Interviewer: An arginine stands out at this site, on a helix beside a phenylalanine and a leucine. It belongs to our target, a DUF971 domain-containing protein from Paraburkholderia.

The target sequence is MNSPRHIEVDQRARTLTLHWPDGATQRIAHRLLRQICPCSECKRHRLEGAEPVVPDDIAVLEIHPAGYGAQLRFSDGHERGIFPWAFLERLQAGDGHIDVRGEPKQ

The starting nanobody is EVQLVESGGGLVQPGGSLRLSCVGSGRAYWYILVGWYRQAPGQEPEFLARILVDGATNYADSVKGRFTISRDLAKSTVYLQMDYLKPEDTAVYYCNALLLANMEDAWGQGTQVTVSS

Structure prediction before any mutation:
């Protein structure tokens, strides 16, 4: 499993920076992380068609690595999301992890 | 069920332009990212461009400066503007979305682009 060797939280710039073992540096906005939170409550709201309201000034306050990913605590009190490392890695990857010949499901 | 439909492909002369559209529909269509890929016969699929839900974009070096990804959120549509087309751009073009609701990929059926003098 590929995981970052170092993570920086910049609350003023509102970015999370991941340093991957291959030397790649990935920067993700805190607001984006809150928008895409994978917790069961957020998933349920999206499946019900509700668009969550994310404050413009949302910030990541804490990050707690949890083996396969990281738990993030946000300034709006939201703290139940665990973001898998593989999921975060896909946000910047342009390099062919998606096999077009695998045919999309109908 | 989320469906993606590509359109805008066709036959164009070298140096011409095309605008591809990828229209998303279905219950709970929200994406983390939408990307464009192409595959020519006998070739591996090639990533071209992506746009994330926050609007950030990335491009493959092979198309940077010639292709532009954009979106119209009200129409659930992502576009690929392709300028200065060359015969080597001939391929089937696919859009892909990484869906926010289930973290799975959705793919369009593809649209043929042929660049020929």
């Amino acid at each position: 499993m590929n995981s970052p060797r170092h993570i920086e939280v910049d609350q003023r710039a509102r970015t999370l920076t991941l340093h991957w073992p291959d030397g790649a540096t990935q920067r993700i906005a805190h607001r984006l992380l809150r928008q895409i939170c994978p917790c069961s409550e957020c998933k349920r709201h999206r499946l019900e068609g509700a668009e969550p309201v994310v404050p413009d000034d949302i910030a990541v306050l804490e990050i707690h690595p949890a083996g396969y990913g990281a738990q993030l605590r946000f300034s709006d009190g939201h703290e139940r999301g665990i973001f898998p490392w593989a999921f975060l890695e896909r946000l910047q990857a342009g390099d062919g992890h998606i096999d077009v010949r695998g045919e999309p499901k109908q | 069920e989320v469906q993606l439909v590509e359109s805008g492909g066709g036959l164009v002369q070298p140096g011409g332009s095309l605008r591809l559209s990828c229209v998303g529909s279905g219950r709970a269509y929200w994406y983390i990212l939408v990307g464009w890929y192409r595959q020519a016969p006998g070739q591996e699929p090639e990533f071209l461009a992506r746009i994330l839900v926050d609007g950030a974009t990335n491009y493959a070096d092979s198309v940077k400066g010639r292709f532009t990804i954009s979106r119209d959120l009200a129409k659930s549509t992502v576009y690929l503007q392709m300028d200065y087309l060359k015969p080597e751009d001939t391929a089937v073009y696919y859009c892909n979305a990484l869906l926010l609701a289930n973290m799975e990929d959705a793919w369009g059926q593809g649209t043929q682009v042929t660049v020929s003098s």

How do they meet?

Designer: Every structure and outcome here is computed, and none is measured. Numbering runs sequentially along each chain. That arginine, target R90, forms a salt bridge with binder D105, while binder I32 and L100 rest against target I36. The starting nanobody is our first template, meaning the best design so far.

Interviewer: For the candidate W30->Y/I32->L/L98->S, which way does binding move?

Designer: Downward, by prediction. In CDR1, W30 lies against target R46 and P52, and I32 against target I36 and F87; in CDR3, L98 touches target R90. The candidate has no reliable pose, so I cannot separate the three changes.

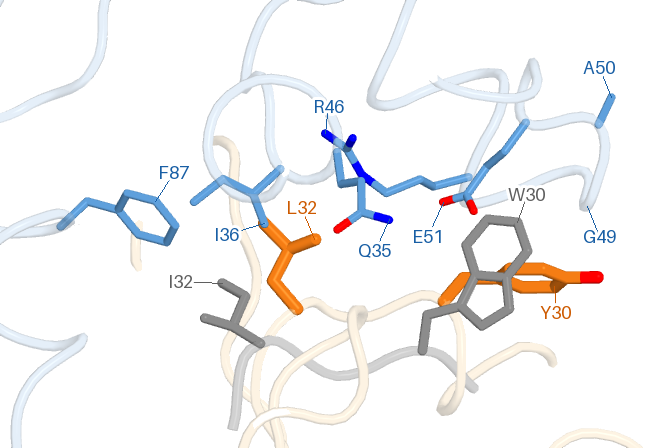
W30->Y and I32->L near target I36, R46 and F87, with old side chains gray, new ones orange and target residues blue. These views use one predicted model apiece and draw its polar contacts as dashes; the description keeps to bonds found in a majority of the models.

Interviewer: Is I32->M/L100->M deleterious?

Designer: Yes, it is predicted to be. Both original residues touch target I36, and L100, in CDR3, also meets target R46. Flexible methionines may fit less well than branched side chains, but the binder's placement becomes too uncertain to tell.

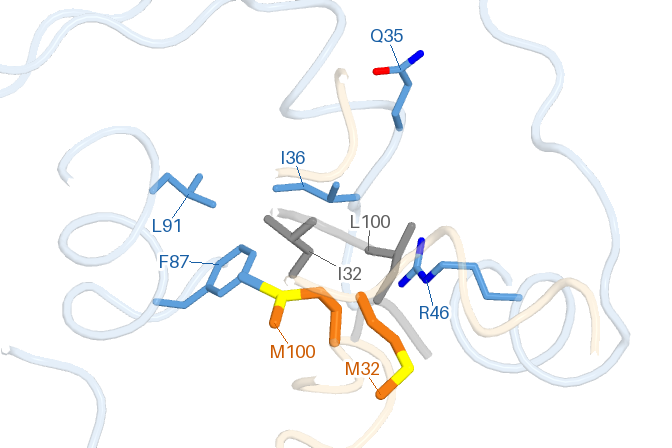
L100->M and I32->M near target I36, R46 and F87.

Interviewer: With L52->F/D105->Y, does the binder become less sticky?

Designer: No, it is predicted to be about equally sticky. F52, in CDR2, leans more fully on target L32, while Y105 gives up the salt bridge and only grazes target R90. The binder shifts, and gains and losses may cancel. We keep the template.

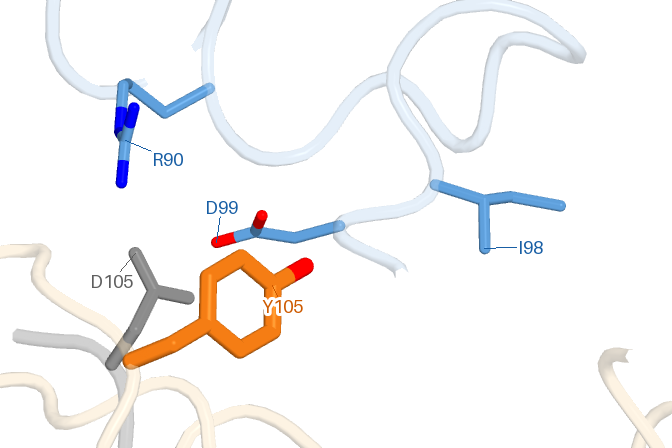
D105->Y near target R90 and I98.

Interviewer: What direction does L33->I take?

Designer: Essentially none, in the prediction. This CDR1 residue goes from brushing target R90 to resting on target L91. Binder R50 gains a hydrogen bond to that leucine's backbone, but binder A101 leaves target L47. The change is not kept.

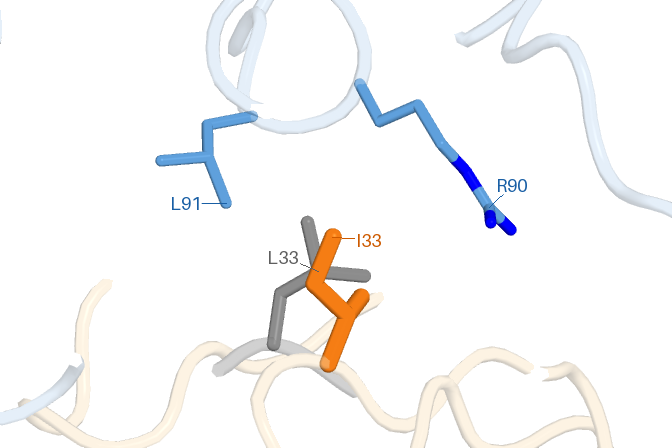
L33->I beside target R90 and L91.

Interviewer: Does I32->R/L98->S harm binding?

Designer: Yes, predicted binding falls, and no dependable pose emerges. Arginine brings bulk and charge to a spot facing target I36 and F87, while serine removes most of the side chain that meets target R90. Either could be responsible.

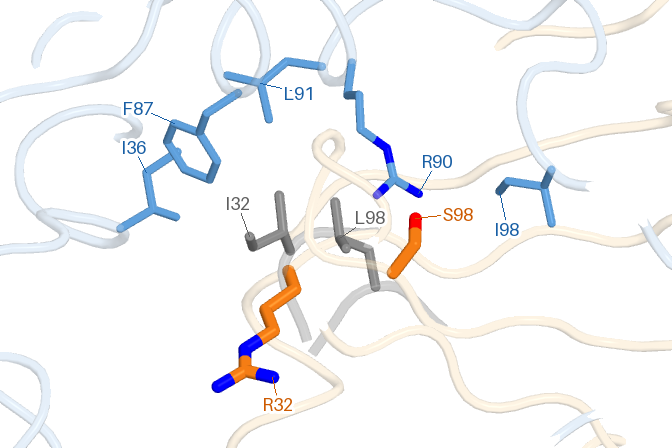
I32->R and L98->S laid onto the template's pose, near target I36, F87 and R90.

Interviewer: Is the binder less sticky with L33->I/D54->Y/L100->W?

Designer: Yes, less sticky as modelled, with no trustworthy placement. L33->I alone is neutral, so suspicion falls on the large rings replacing D54, a CDR2 residue against target L32, and L100, against target I36 and R46.

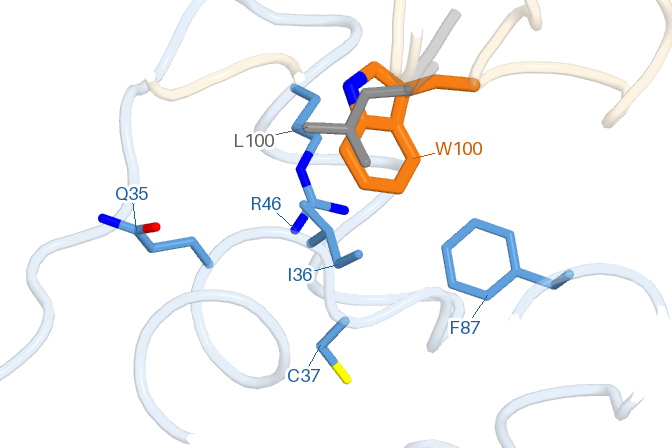
L100->W near target I36, R46 and F87.

Interviewer: Where does R27->L/W30->D/V53->Y send binding?

Designer: Predicted binding stays about level. In CDR1, position 27 loses a faint touch on target L47, and position 30 lets go of target R46 and P52. The pose shifts, and Y53 in CDR2 covers target L32, Q35 and I36, which valine only skims. That may offset the losses. The template stands.

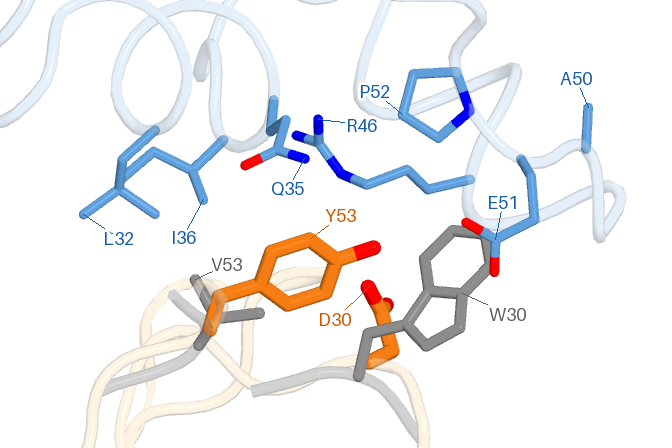
V53->Y and W30->D near target L32, Q35, I36 and R46.

Interviewer: Is L98->F/M103->E deleterious?

Designer: No, it is predicted to be advantageous, and it becomes the template. F98 keeps leucine's contact with target R90 and adds target F87. E103, also in CDR3, drops methionine's contact with target P38, stays against F87 and forms a salt bridge with target K43. As the pose shifts, binder R50 reaches target A93 and the L91 backbone. Both ring packing and charge pairing plausibly help, though I cannot divide the credit.

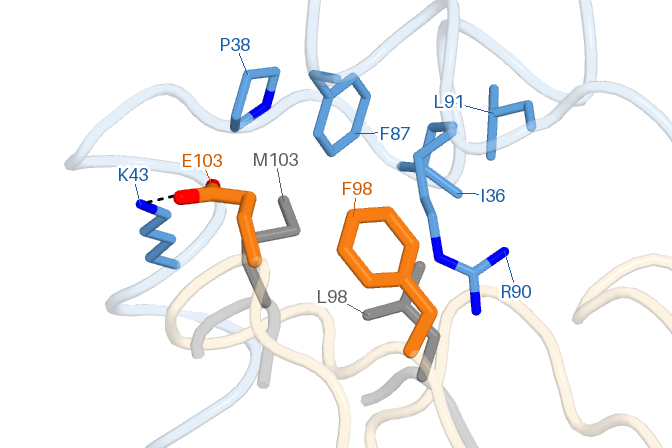
M103->E and L98->F near target K43, F87 and R90.

Interviewer: Does Y29->E/W30->Q/N58->D make it less sticky?

Designer: No, it is predicted to be stickier, so all three carry forward. The contacts explain this poorly. E29, in CDR1, comes near the like charge of target E51, where tyrosine has no lasting contact. Q30 trades tryptophan's packing on target R46 and G49 for a light touch on target L47. Position 58, in CDR2, stays on target A93. One possible benefit is a new hydrogen bond from binder R27 to the target R46 backbone.

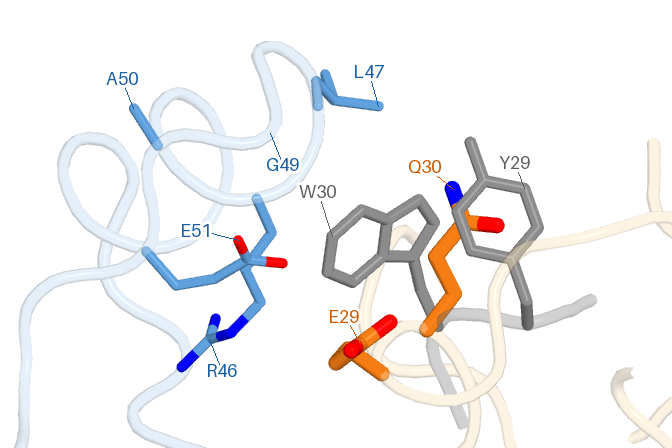
W30->Q and Y29->E near target R46, L47 and E51.

Interviewer: Which way does binding go with E29->G/D58->Y/A101->P?

Designer: Sharply downward, in the prediction. G29 just touches target R46, Y58 still meets target A93, and P101 in CDR3 settles on target L47. But the binder shifts, and its R27 and R50 lose hydrogen bonds to the backbone of target R46 and L91, respectively. Glycine and proline may alter the loops' shapes.

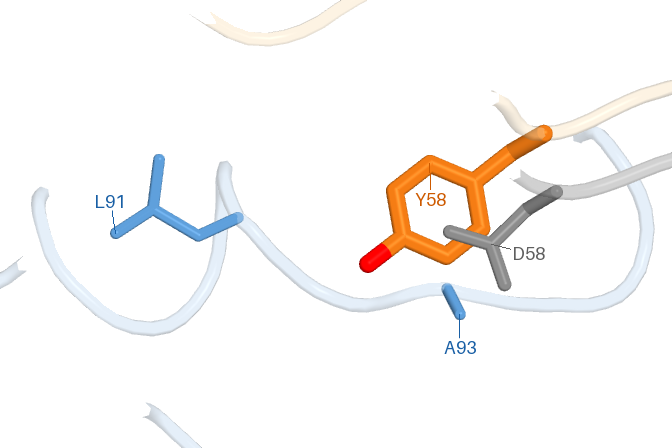
D58->Y near target L91 and A93.

Interviewer: Is D54->L detrimental?

Designer: Yes, severely so by prediction, and no convincing pose remains. D54 sits against target L32, so leucine might look a natural partner. Yet tyrosine here also belongs to a losing candidate. The aspartate may support the CDR2 turn or suit a partly exposed spot; its contact alone does not explain the loss.

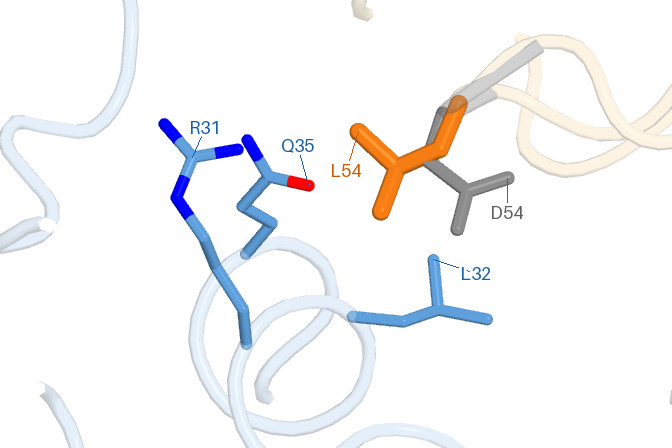
D54->L near target R31, L32 and Q35.

Interviewer: Does stickiness drop with L33->Y/V53->W/L100->F?

Designer: Yes, it is expected to drop steeply. In the template, L33 skims target R90 and L91, V53 meets target Q35, and L100 meets target I36 and R46. Three larger rings may overcrowd the interface, though there is no firm pose to check.

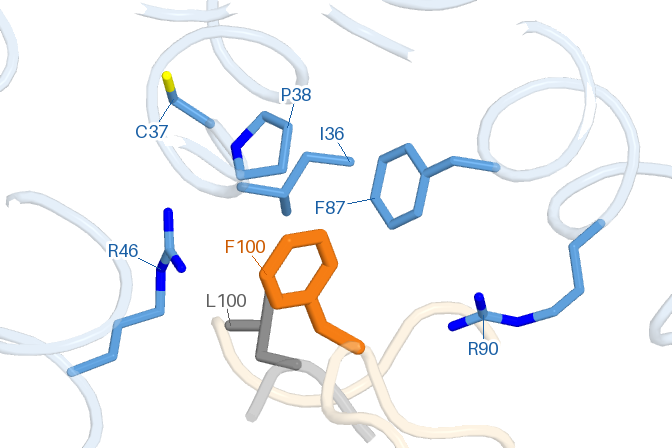
L100->F near target I36, R46 and F87.

Interviewer: What is the direction for E29->Q/D58->I?

Designer: Far downward, as computed, with the binder's position unresolved. Glutamine should relieve repulsion from target E51, and isoleucine might suit target A93, so the template's contacts offer little explanation. Both candidates that remove these two acids fare badly, but neither separates them.

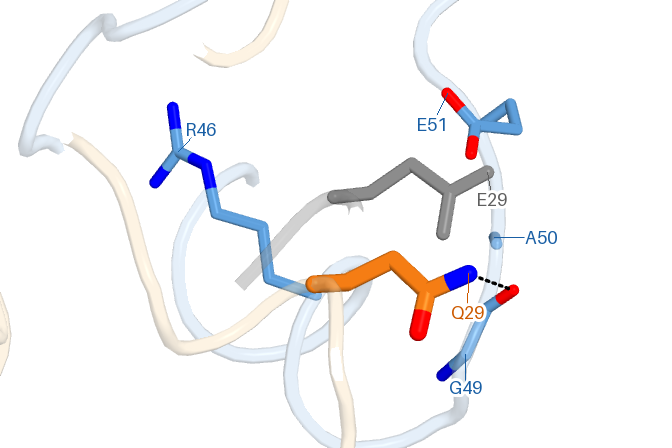
E29->Q near target R46 and E51.

Interviewer: Is R50->L/L52->F deleterious?

Designer: Yes, strongly, according to the prediction, and the pose becomes unreliable. R50, in CDR2, sits near the like charge of target R90, but it hydrogen-bonds to the backbone of target L91 and Q92 and lies on A93. Leucine cannot make those bonds. L52->F, by target L32, appears earlier in a neutral candidate, so I suspect the loss of arginine.

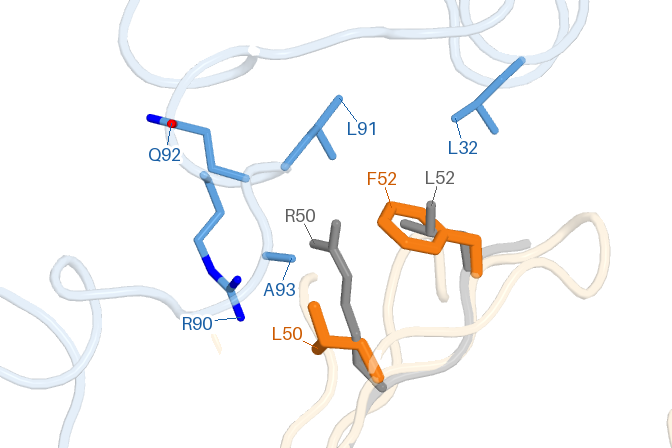
R50->L and L52->F laid onto the template's pose, near target L32, R90, L91 and Q92.

Interviewer: With Y31->L/E103->L, is the binder less sticky?

Designer: Yes, much less, as modelled. Position 31, in CDR1, makes no consistent target contact with either residue. L103 still touches target F87 but cannot pair with target K43. That lost salt bridge is the visible cost, although Y31 could matter to loop shape.

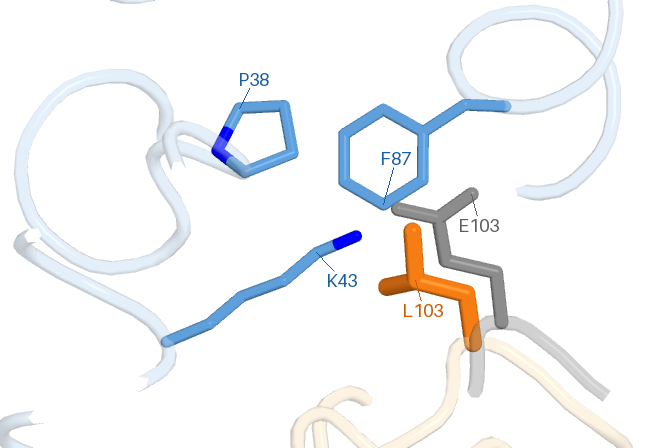
E103->L near target P38, K43 and F87.

Interviewer: And which way for E103->I alone?

Designer: Predicted binding deteriorates. Isoleucine holds neither the salt bridge to target K43 nor the contact with target F87. This isolates position 103 and suggests that glutamate suits it because its carbon chain meets the ring while its charged tip reaches the lysine.

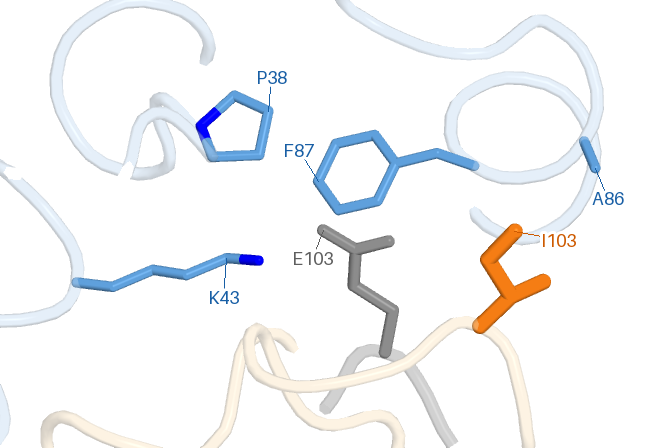
E103->I near target K43 and F87.

Interviewer: Does I32->A hurt binding?

Designer: No, it brings a large predicted improvement and becomes the template. Isoleucine presses on target I36 and F87, whereas alanine only brushes target I36 and L91. Less contact does not itself explain a gain. I infer that a small residue relieves crowding, which fits the losing candidates with leucine, methionine or arginine here, though those carry other changes.

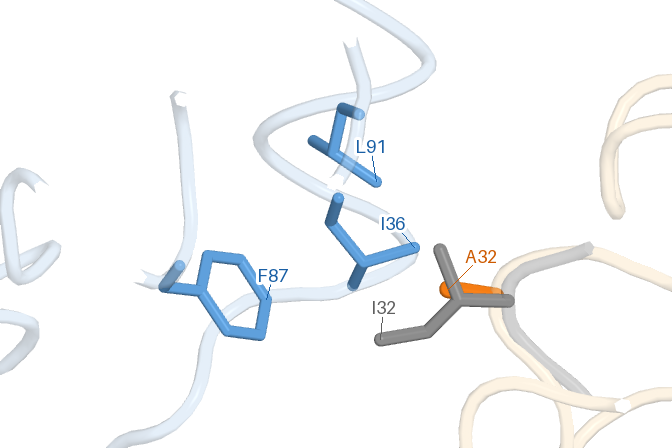
I32->A near target I36, F87 and L91.

Interviewer: Is L52->V/A101->I less sticky?

Designer: Yes, it is predicted to be. V52 sits more fully on target L32, and I101 lies on target L47, where alanine merely grazes target K43. The added contacts do not account for the decline, and we keep the template.

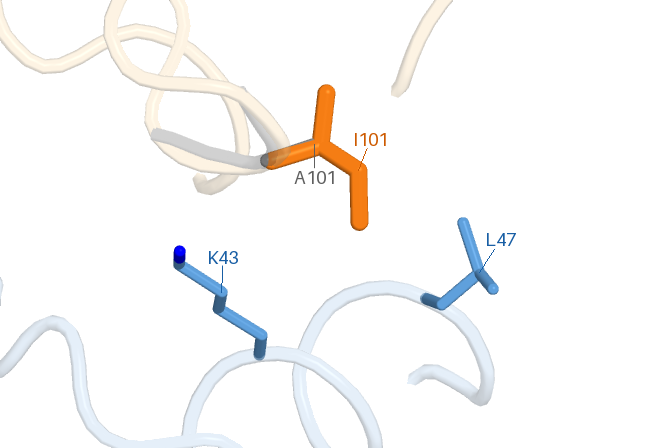
A101->I near target K43 and L47.

Interviewer: How does binding move with L100->V?

Designer: Steeply downward in the prediction, leaving no credible pose. Binder L100 fits against target I36, R46 and F87, and the shorter valine probably cannot span them. Methionine, tryptophan and phenylalanine also appear here only in losing candidates, so shape seems to matter as well as hydrophobicity.

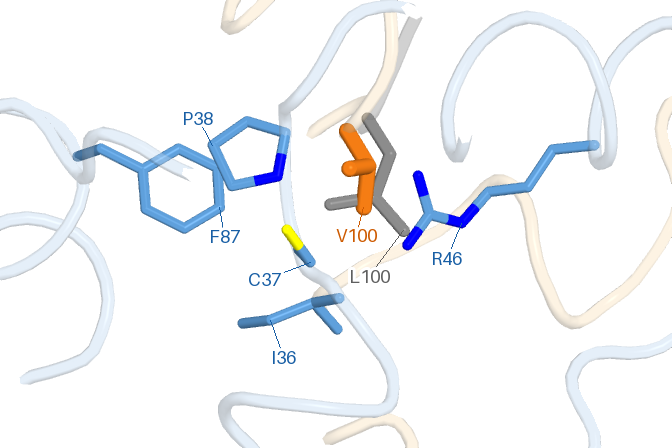
L100->V near target I36, R46 and F87.

Interviewer: Which design comes out best overall?

Designer: The one carrying Y29->E/W30->Q/I32->A/N58->D/L98->F/M103->E. It is predicted to bind far better than the start, with a confidently modelled interface.

Its sequence is EVQLVESGGGLVQPGGSLRLSCVGSGRAEQYALVGWYRQAPGQEPEFLARILVDGATDYADSVKGRFTISRDLAKSTVYLQMDYLKPEDTAVYYCNAFLLANEEDAWGQGTQVTVSS

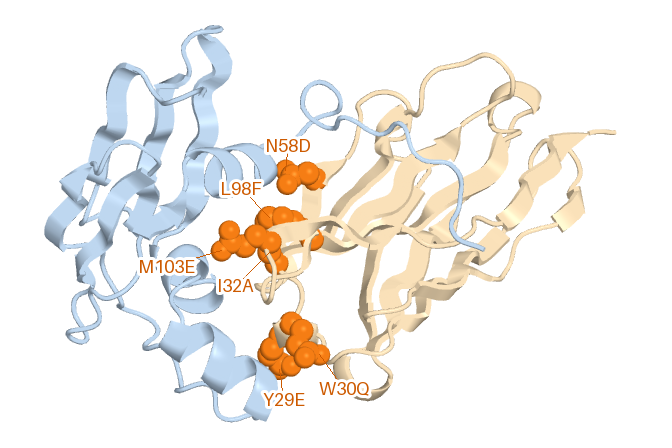
The final complex, with the target pale blue, the binder pale orange and side chains that differ from the start as orange spheres.

Interviewer: So what does this target want from a binder?

Designer: The predictions favor a closely fitted hydrophobic center: leucine at binder 100 against target I36, R46 and F87, phenylalanine at 98 against target F87, R90 and L91, and a small alanine at 32.

Around it, they favor polar partners. Binder E103 pairs with target K43, and binder R50 hydrogen-bonds to the backbone of target L91 and Q92. Binder R27 reaches target R46 and E51, and binder D105 pairs with target R90, though each is replaced in a neutral candidate on the starting template. Aspartate is favored at binder 54, and the acids at 29 and 58 seem worth keeping, for less clear reasons.

The predictions argue against bulk at binder 32, resizing L100, and swapping R50, D54 or E103 for hydrophobic residues merely because a hydrophobic target side chain lies nearby.